Mutating a minibinder against NusB

The target is the transcription antitermination protein NusB from Sulfurihydrogenibium.

Target sequence: MKKKKNKSLKFLRKRLLKAARDLSMRVLFAYDFRKEDLFNVLEEFLNTKKFPSEIKEYVLKVINFYNENSQEVDDIIKSHLKNWRFERIGYIERAVLRLGVSELLIIHSKEESKELKDKEIRILFLDLLDLVECYTNSKLSVKFVNGILGKINKELEQNENSIHIGLTQ

Starting binder sequence: MEEKIRRLRAAYEELRRAYRAGDYERARRLVLRAARMAQEILDELVVSDEEDDRQFDYVRRVLAQLITVKFKMGLPIN

The two are predicted to dock like this:
């Protein structure tokens, strides 16, 4: 196996995931200010050009998850806003929070080791905070999103541990 | 590819000047053109080393800013 080929695949996979997250965020961003069905918005974005199948599959997965679980996702975000109203969050920040919580719920539902989940979550946070920074140019927005997603992830970890050890009431 | 990135950089700077000057008709045309240029570069750029990765990251960041400008101007962001 050629070392150059393996290095190129590493760059490609890293870029594909980041691109899929960027596209998913843009779909949720557009959805937030348009009065249209989420899948109509999604279809418009997916039909603007020919996307690699890996990107389309990822975007379809996360957007479908949000659509089926939107109330739960939004409620989780709302419950972690101390003195902020959900409707007063900027459009980019809210889109990233919706994407982030959706992906956290997916990751925590997997039958994977904690080590693998932690790695996936670290990459997720890096990608999402990069998106916030790129679109808002605001360190305050990055800090805000990081703080909320971090608290949500910690709570999800605690709930997963309780389920894992069989604590039920 | 370097030439396409250089043209994008110039178009982005021209957009910023038009926007600051309040020339919003010109800014609208420039943002649409620059966003198309950025997307075409991202679609064509083959990333095989760290220099390619830095170029890709630069263009991606420019596109994010262009999308933000399109939103503020009421233009399609898809």
């Amino acid at each position: 196996m050629k070392k150059k080929k393996n290095k190129s695949l590493k760059f490609l996979r890293k870029r594909l995931l980041k691109a899929a997250r960027d596209l998913s965020m843009r779909v949720l961003f557009a959805y937030d200010f348009r009065k249209e069905d989420l899948f109509n918005v999604l279809e418009e974005f997916l039909n603007t050009k020919k996307f690699p199948s890996e990107i389309k599959e990822y975007v379809l997965k996360v957007i479908n998850f949000y659509n089926e679980n939107s109330q739960e996702v939004d409620d989780i975000i709302k419950s972690h806003l101390k003195n902020w109203r959900f409707e007063r969050i900027g459009y980019i920040e809210r889109a990233v929070l919706r994407l982030g919580v959706s992906e956290l719920l997916i990751i925590h539902s997997k039958e994977e080791s904690k080590e693998l989940k932690d790695k996936e979550i670290r990459i997720l946070f890096l990608d999402l905070l990069d998106l916030v920074e790129c679109y808002t140019n605001s360190k305050l927005s990055v800090k805000f999103v990081n703080g909320i997603l971090g608290k949500i992830n910690k709570e999800l970890e605690q709930n997963e541990n309780s389920i894992h050890i069989g604590l039920t009431q | 590819m370097e030439e396409k990135i250089r043209r994008l950089r110039a178009a982005y700077e021209e957009l910023r000047r038009a926007y600051r000057a309040g020339d919003y008709e010109r800014a609208r045309r420039l943002v649409l053109r620059a966003a198309r240029m950025a997307q075409e570069i991202l679609d064509e750029l083959v990333v095989s080393d760290e220099e390619d990765d830095r170029q890709f990251d630069y263009v991606r960041r420019v596109l994010a800013q262009l999308i933000t400008v399109k939103f503020k101007m009421g233009l399609p962001i898809n």

All structures and binding outcomes here are computer predictions, not measurements.

The first mutant combines S48M and I77L in the binder's loops. Ser48 grazes NusB's Ser8 and Phe11, while Ile77 nestles against its Phe29, Ala30, Phe33 and Phe45. Judge this mutant: does predicted binding drop?

Prediction: Yes, it drops sharply. Met48 rests on the target's Ser8, but Leu77 loses Ala30 and Phe45, and binder Asp53 leaves the target's Phe11. Leucine may fit this hydrophobic patch less well, though either mutation could be responsible. The starting design remains the parent sequence.

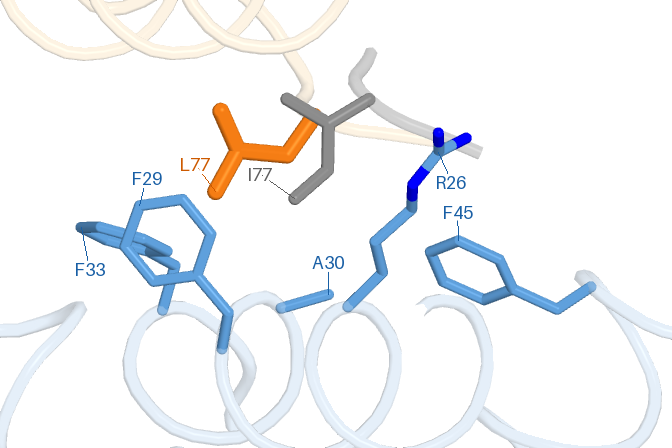
I77L beside NusB's Phe29, Ala30, Phe33 and Phe45, with the old side chain gray, the new one orange and target residues blue. Dashes in these pictures mark polar contacts in a single prediction; a bond that most other predictions lack is treated as absent in the text.

R60H and T68I both alter binder helix 3. Arg60 forms a salt bridge with NusB's Asp130 but lies near its positive Lys18, and Thr68 hydrogen-bonds to the backbone of its Tyr135. Does this mutant enhance modelled binding?

Prediction: Yes, it enhances binding. His60 hydrogen-bonds to the target's Asp22 and touches Cys134, while Ile68 meets the target's Phe29, Ile92 and Tyr135. Relieving charge repulsion and burying more nonpolar surface could both help. Both mutations enter the parent sequence.

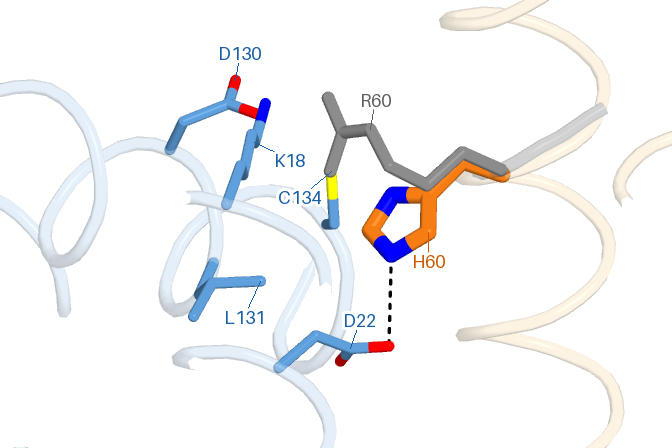
R60H among NusB's Lys18, Asp22, Asp130 and Cys134.

In binder helix 2, Asp43 forms a salt bridge with NusB's Lys49, and Val47 leans on its Phe11. Would one anticipate the D43K, V47A mutant to bind less well than the parent sequence?

Prediction: Yes, much weaker binding is anticipated, and neither mutation is kept. The binder cannot be placed reliably, so its new contacts are unknown. Lysine would plausibly repel the target's Lys49, and alanine offers less surface for packing.

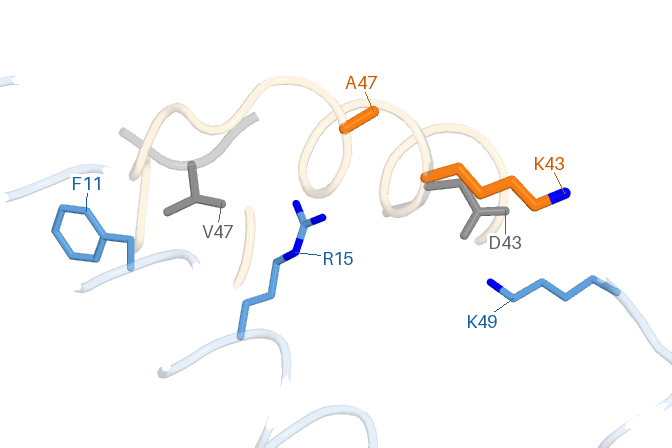
D43K and V47A laid onto the parent's pose, near NusB's Phe11, Arg15 and Lys49.

S48F and E50W put aromatic rings in the binder loop after helix 2. Ser48 skims NusB's Lys4, Lys7, Ser8 and Phe11, while Glu50 pairs with that Lys7 and touches Phe11. True or false: this mutant would outperform the parent sequence in predicted binding.

Prediction: False, the two would roughly tie, so the parent sequence stays. Phe48 makes a backbone hydrogen bond to the target's Arg15, which Trp50 only brushes. Binder Val46 gains the target's Leu16, while binder Val47 and Asp53 leave its Phe11. Gains and losses seem to cancel.

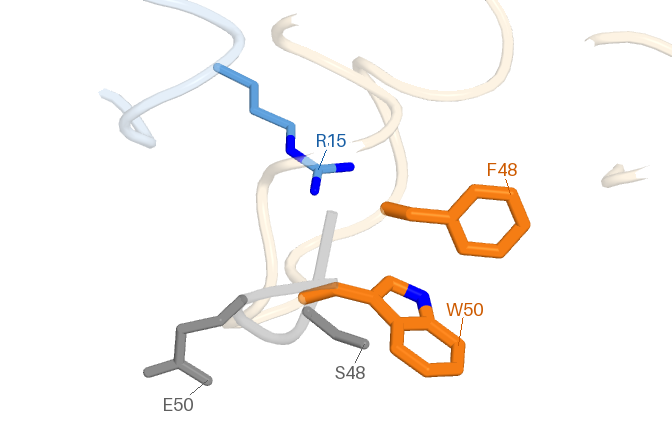
E50W and S48F near NusB's Arg15, with the old binder laid onto the new pose.

Ile67 in binder helix 3 lies against NusB's Arg26 and Tyr135, and Ile77 in the binder's tail occupies the phenylalanine-rich patch. Judge the I67L, I77Y mutant: does computed binding drop?

Prediction: Yes, it drops steeply, and the pair is discarded. Tyr77 keeps the patch contacts and adds a backbone hydrogen bond to the target's Arg34, but binder Leu67 and Gln65 both lose hold of its Tyr135. That loss may matter, or tyrosine may be too bulky or polar here.

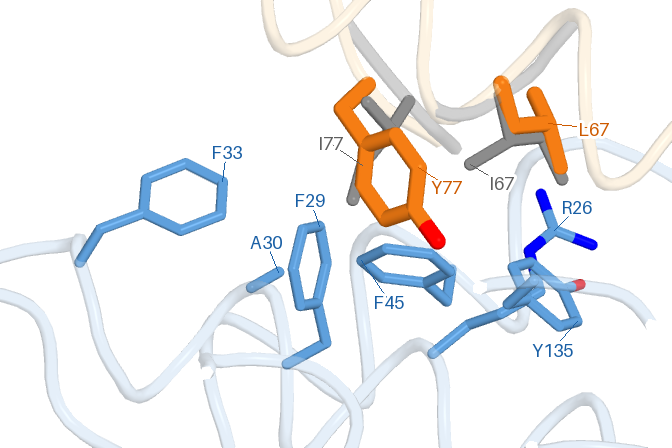
I77Y and I67L with NusB's Arg26, Phe29, Phe33, Phe45 and Tyr135.

Q65I and I67V change binder helix 3. Gln65 hydrogen-bonds to the backbone of NusB's Cys134 and Tyr135, and Ile67 touches its Arg26 and Tyr135. Does this mutant enhance predicted binding?

Prediction: No, it greatly reduces binding. Val67 retains both target partners, whereas Ile65 makes no lasting contact. The likelier cause is removal of the glutamine amide, whose hydrogen bonds a hydrocarbon side chain cannot replace. The parent sequence stands.

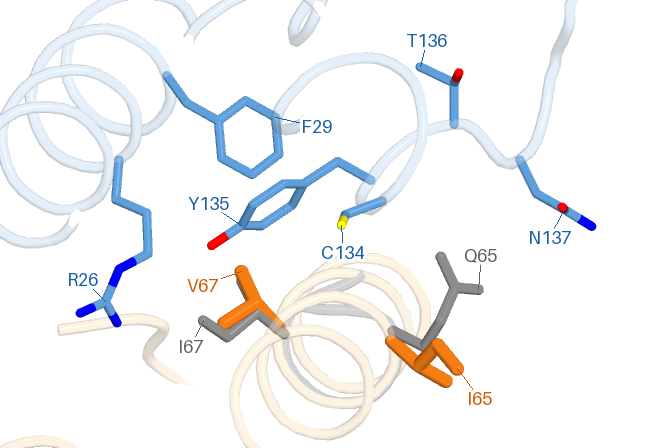
I67V and Q65I near NusB's Arg26, Cys134, Tyr135 and Asn137.

Binder loop residue Asp53 touches NusB's Phe11 and pairs with its Lys14, while Ile68 in helix 3 contacts its Phe29, Ile92 and Tyr135. Would one anticipate the D53W, I68S mutant to bind less well than the parent sequence?

Prediction: Yes, far weaker binding is anticipated. Trp53 spreads over the target's Phe11, Lys14, Arg15 and Lys18, and Ser68 hydrogen-bonds to its Tyr135 backbone. Removing an acid from such positive surroundings may be costly, as may shrinking position 68 to serine. Neither mutation is retained.

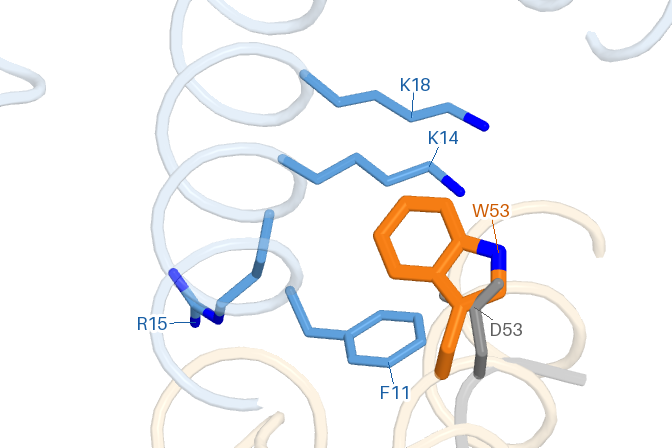
D53W against NusB's Phe11, Lys14, Arg15 and Lys18.

S48F now comes with N78K. Binder Ser48 only skirts the target, and the binder's terminal Asn78 rests on NusB's Phe45 and Thr48. True or false: this mutant would outperform the parent sequence in modelled binding.

Prediction: False, it would underperform, and it is set aside. Phe48 meets the target's Lys4 and Ser8, and Lys78 adds a salt bridge to its Glu44. However, binder His60, Gln65 and Ile77 each give up some contact, which may outweigh those gains.

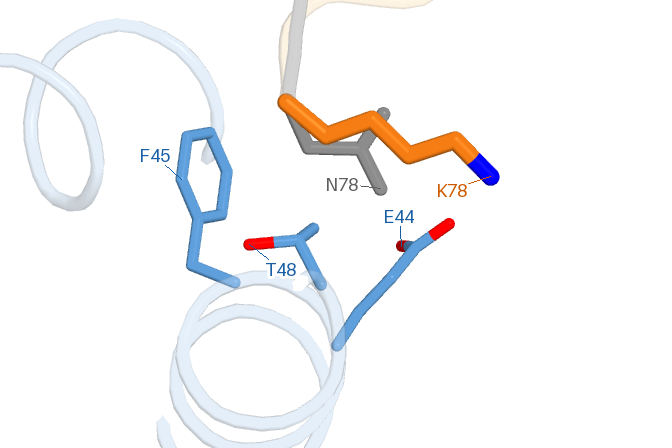
N78K beside NusB's Glu44, Phe45 and Thr48.

Gln39 in binder helix 2 scarcely reaches NusB's Lys49, while Glu50 in the following loop pairs with its Lys7 and touches its Phe11. Judge the Q39E, E50A mutant: does predicted binding drop?

Prediction: No, it climbs. Glu39 forms salt bridges with the target's Arg26 and Lys49, and binder Ala50, Val46 and Ser48 make backbone hydrogen bonds to its Arg15. An acid suits a site between positive side chains, and alanine may let the loop settle differently, but their shares cannot be separated. Both join the parent sequence.

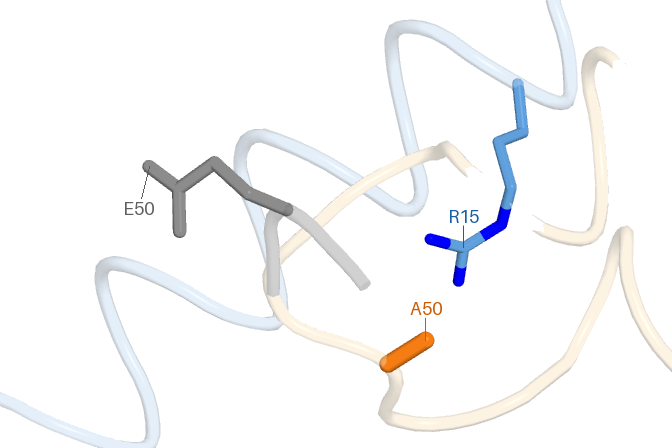
E50A near NusB's Arg15, with the old binder laid onto the new pose.

I5V and E14A shorten side chains in binder helix 1, where neither has a stable contact with NusB. Does this mutant enhance computed binding?

Prediction: No, binding is essentially unaltered. Val5 and Ala14 also stay clear of the target, which probably explains the tie. The parent sequence is unchanged.

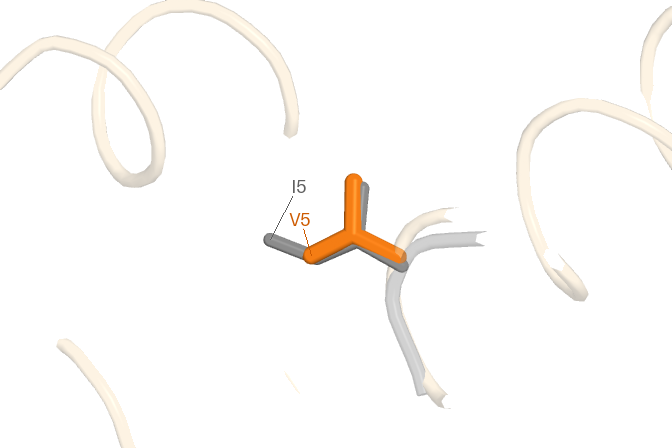
I5V, with no target residue near enough to draw.

Binder loop residue Asp52 brushes NusB's Phe11 and Arg15, while His60 in helix 3 hydrogen-bonds to its Asp22 and touches its Cys134. Would one anticipate the D52E, H60E mutant to bind less well than the parent sequence?

Prediction: Yes, much weaker binding is anticipated, and no dependable bound arrangement emerges. D52E preserves charge, so suspicion falls on Glu60, which would bring an acid close to the target's Asp22 and Asp130. Both mutations are dropped.

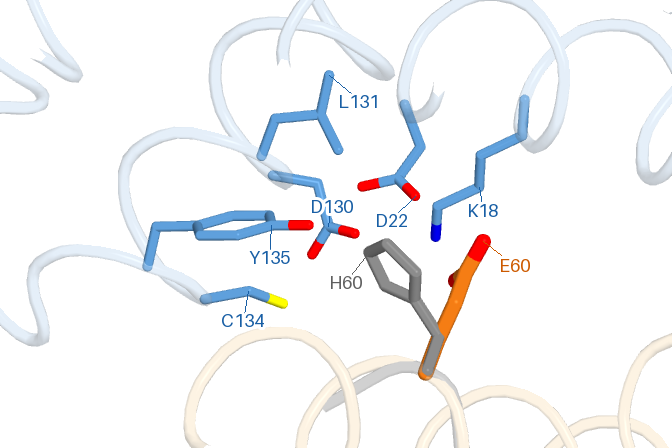
H60E laid onto the parent's pose, among NusB's Lys18, Asp22, Asp130 and Cys134.

L32R and R33N replace residues of binder helix 2 that make no persistent target contact. True or false: this mutant would outperform the parent sequence in predicted binding.

Prediction: False, the two would be about level. Arg32 and Asn33 find no steady partner either, suggesting that these positions contribute little to the interface. Neither is carried forward.

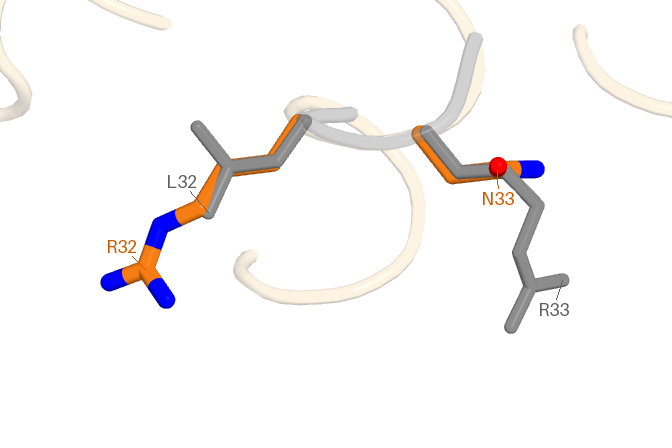
L32R and R33N, with no target residue close enough to show.

At the end of binder helix 2, Val46 makes a backbone hydrogen bond to NusB's Arg15 and touches its Leu16, while Val47 grazes its Leu12, Arg15 and Pro52. Judge the V46I, V47I mutant: does modelled binding drop?

Prediction: No, it holds about steady. Ile46 additionally reaches the target's Ala19, and the other contacts of both residues persist. Slightly larger branched side chains appear tolerated without clear benefit, so the parent sequence keeps its valines.

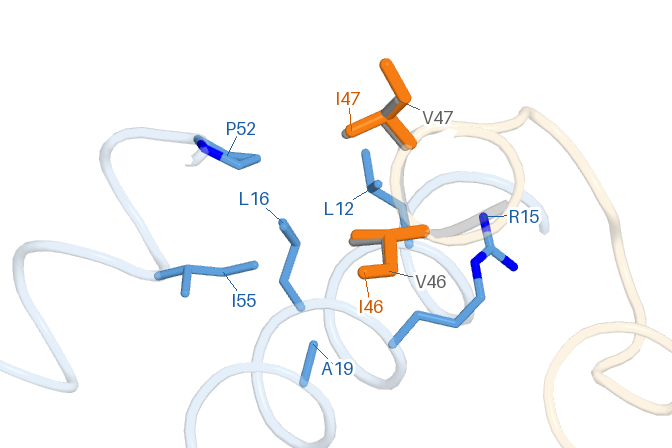
V46I and V47I near NusB's Leu12, Arg15, Leu16, Ala19 and Pro52.

V46W and S48Y enlarge binder residues where helix 2 meets the loop. Val46 and Ser48 both hydrogen-bond to NusB's Arg15, and Val46 also touches its Leu16. Does this mutant enhance predicted binding?

Prediction: No, it reduces binding severely and is not kept. Trp46 trades the target's Arg15 and Leu16 for Ala19, Phe51, Pro52 and Ile55. Tyr48 keeps the backbone bond to Arg15 but loses serine's side-chain bond. The rings probably disturb the loop's fit around that arginine.

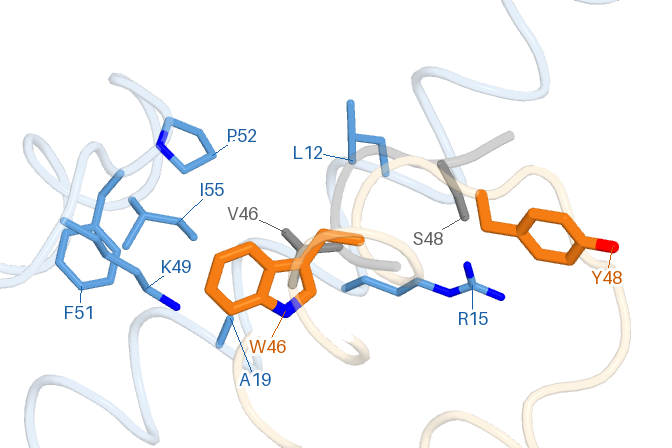
V46W and S48Y with NusB's Arg15, Ala19, Phe51, Pro52 and Ile55.

V46E and R61E add acids to the binder. Val46 engages NusB's Arg15 and Leu16, and Arg61 in helix 3 rests on its Cys134. Would one anticipate this mutant to bind less well than the parent sequence?

Prediction: Yes, far weaker binding is anticipated. The binder shifts, neither glutamate holds a contact, and binder Glu39 loses the target's Lys49. Glu46 may suit a nonpolar neighbour poorly, and Glu61 may be repelled by the target's Asp130 and Glu133, which paired with Arg61 in the starting design. The parent sequence stays.

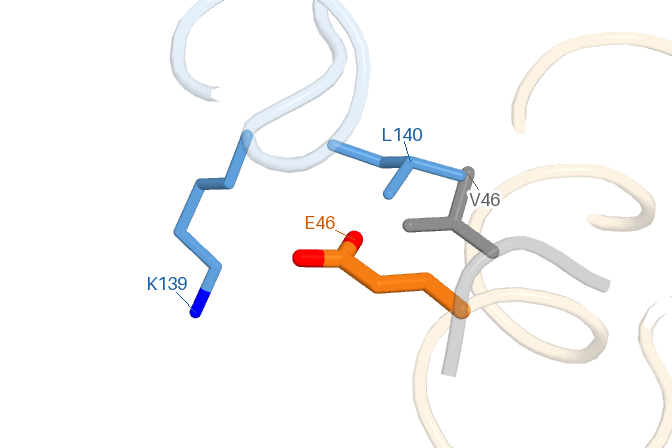
V46E with NusB's Lys139 and Leu140, the old binder laid onto the new pose.

Leu42 in binder helix 2 has no regular target partner, while Ile68 in helix 3 touches NusB's Ile92 and Tyr135. True or false: the L42F, I68T mutant would outperform the parent sequence in computed binding.

Prediction: False, the two would roughly tie, and neither mutation is adopted. Phe42 reaches the target's Ala19, and Thr68 regains its hydrogen bond to the Tyr135 backbone. Threonine may serve about as well as isoleucine, or Phe42 may offset a loss.

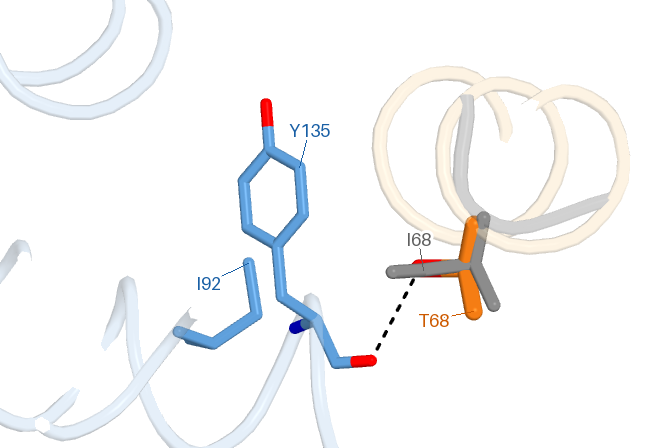
I68T beside NusB's Ile92 and Tyr135.

The best design overall carries Q39E, E50A, R60H and T68I. It is predicted to bind far better than the starting design, with a confidently modelled interface.

Final binder sequence: MEEKIRRLRAAYEELRRAYRAGDYERARRLVLRAARMAEEILDELVVSDAEDDRQFDYVHRVLAQLIIVKFKMGLPIN

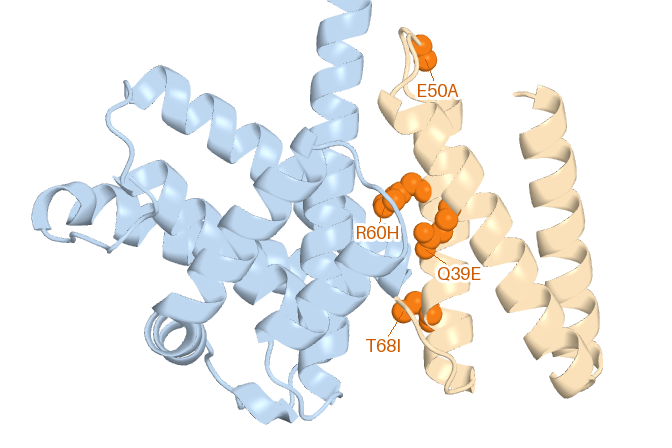
The whole final complex, with NusB pale blue, the binder pale orange and side chains that differ from the start as orange spheres.

Because mutations came in pairs, what NusB wants at each position remains an inference. The predictions favor acids at binder positions 39 and 43, facing the target's positive Arg26 and Lys49 site, and at 53, near its Arg15. Around that arginine they favor a loop able to make backbone hydrogen bonds, with valine or isoleucine at binder position 46 and the small Ser48 and Ala50.

Along binder helix 3 and the tail, they favor His60 facing the target's Asp22, Arg61 and Gln65 at its Cys134, and Ile67 at its Tyr135, with isoleucine or perhaps threonine at 68. Binder Ile77 and the unmutated Phe71 supply hydrophobic cover for the target's Phe29 and Phe33.

The predictions argue against lysine at binder position 43, acids at 46, 60 or 61, tryptophan at 46 or 53, a nonpolar residue at 65, and replacing Ile67 or Ile77, even with leucine. On the whole, they favor matched charge and shape over added bulk.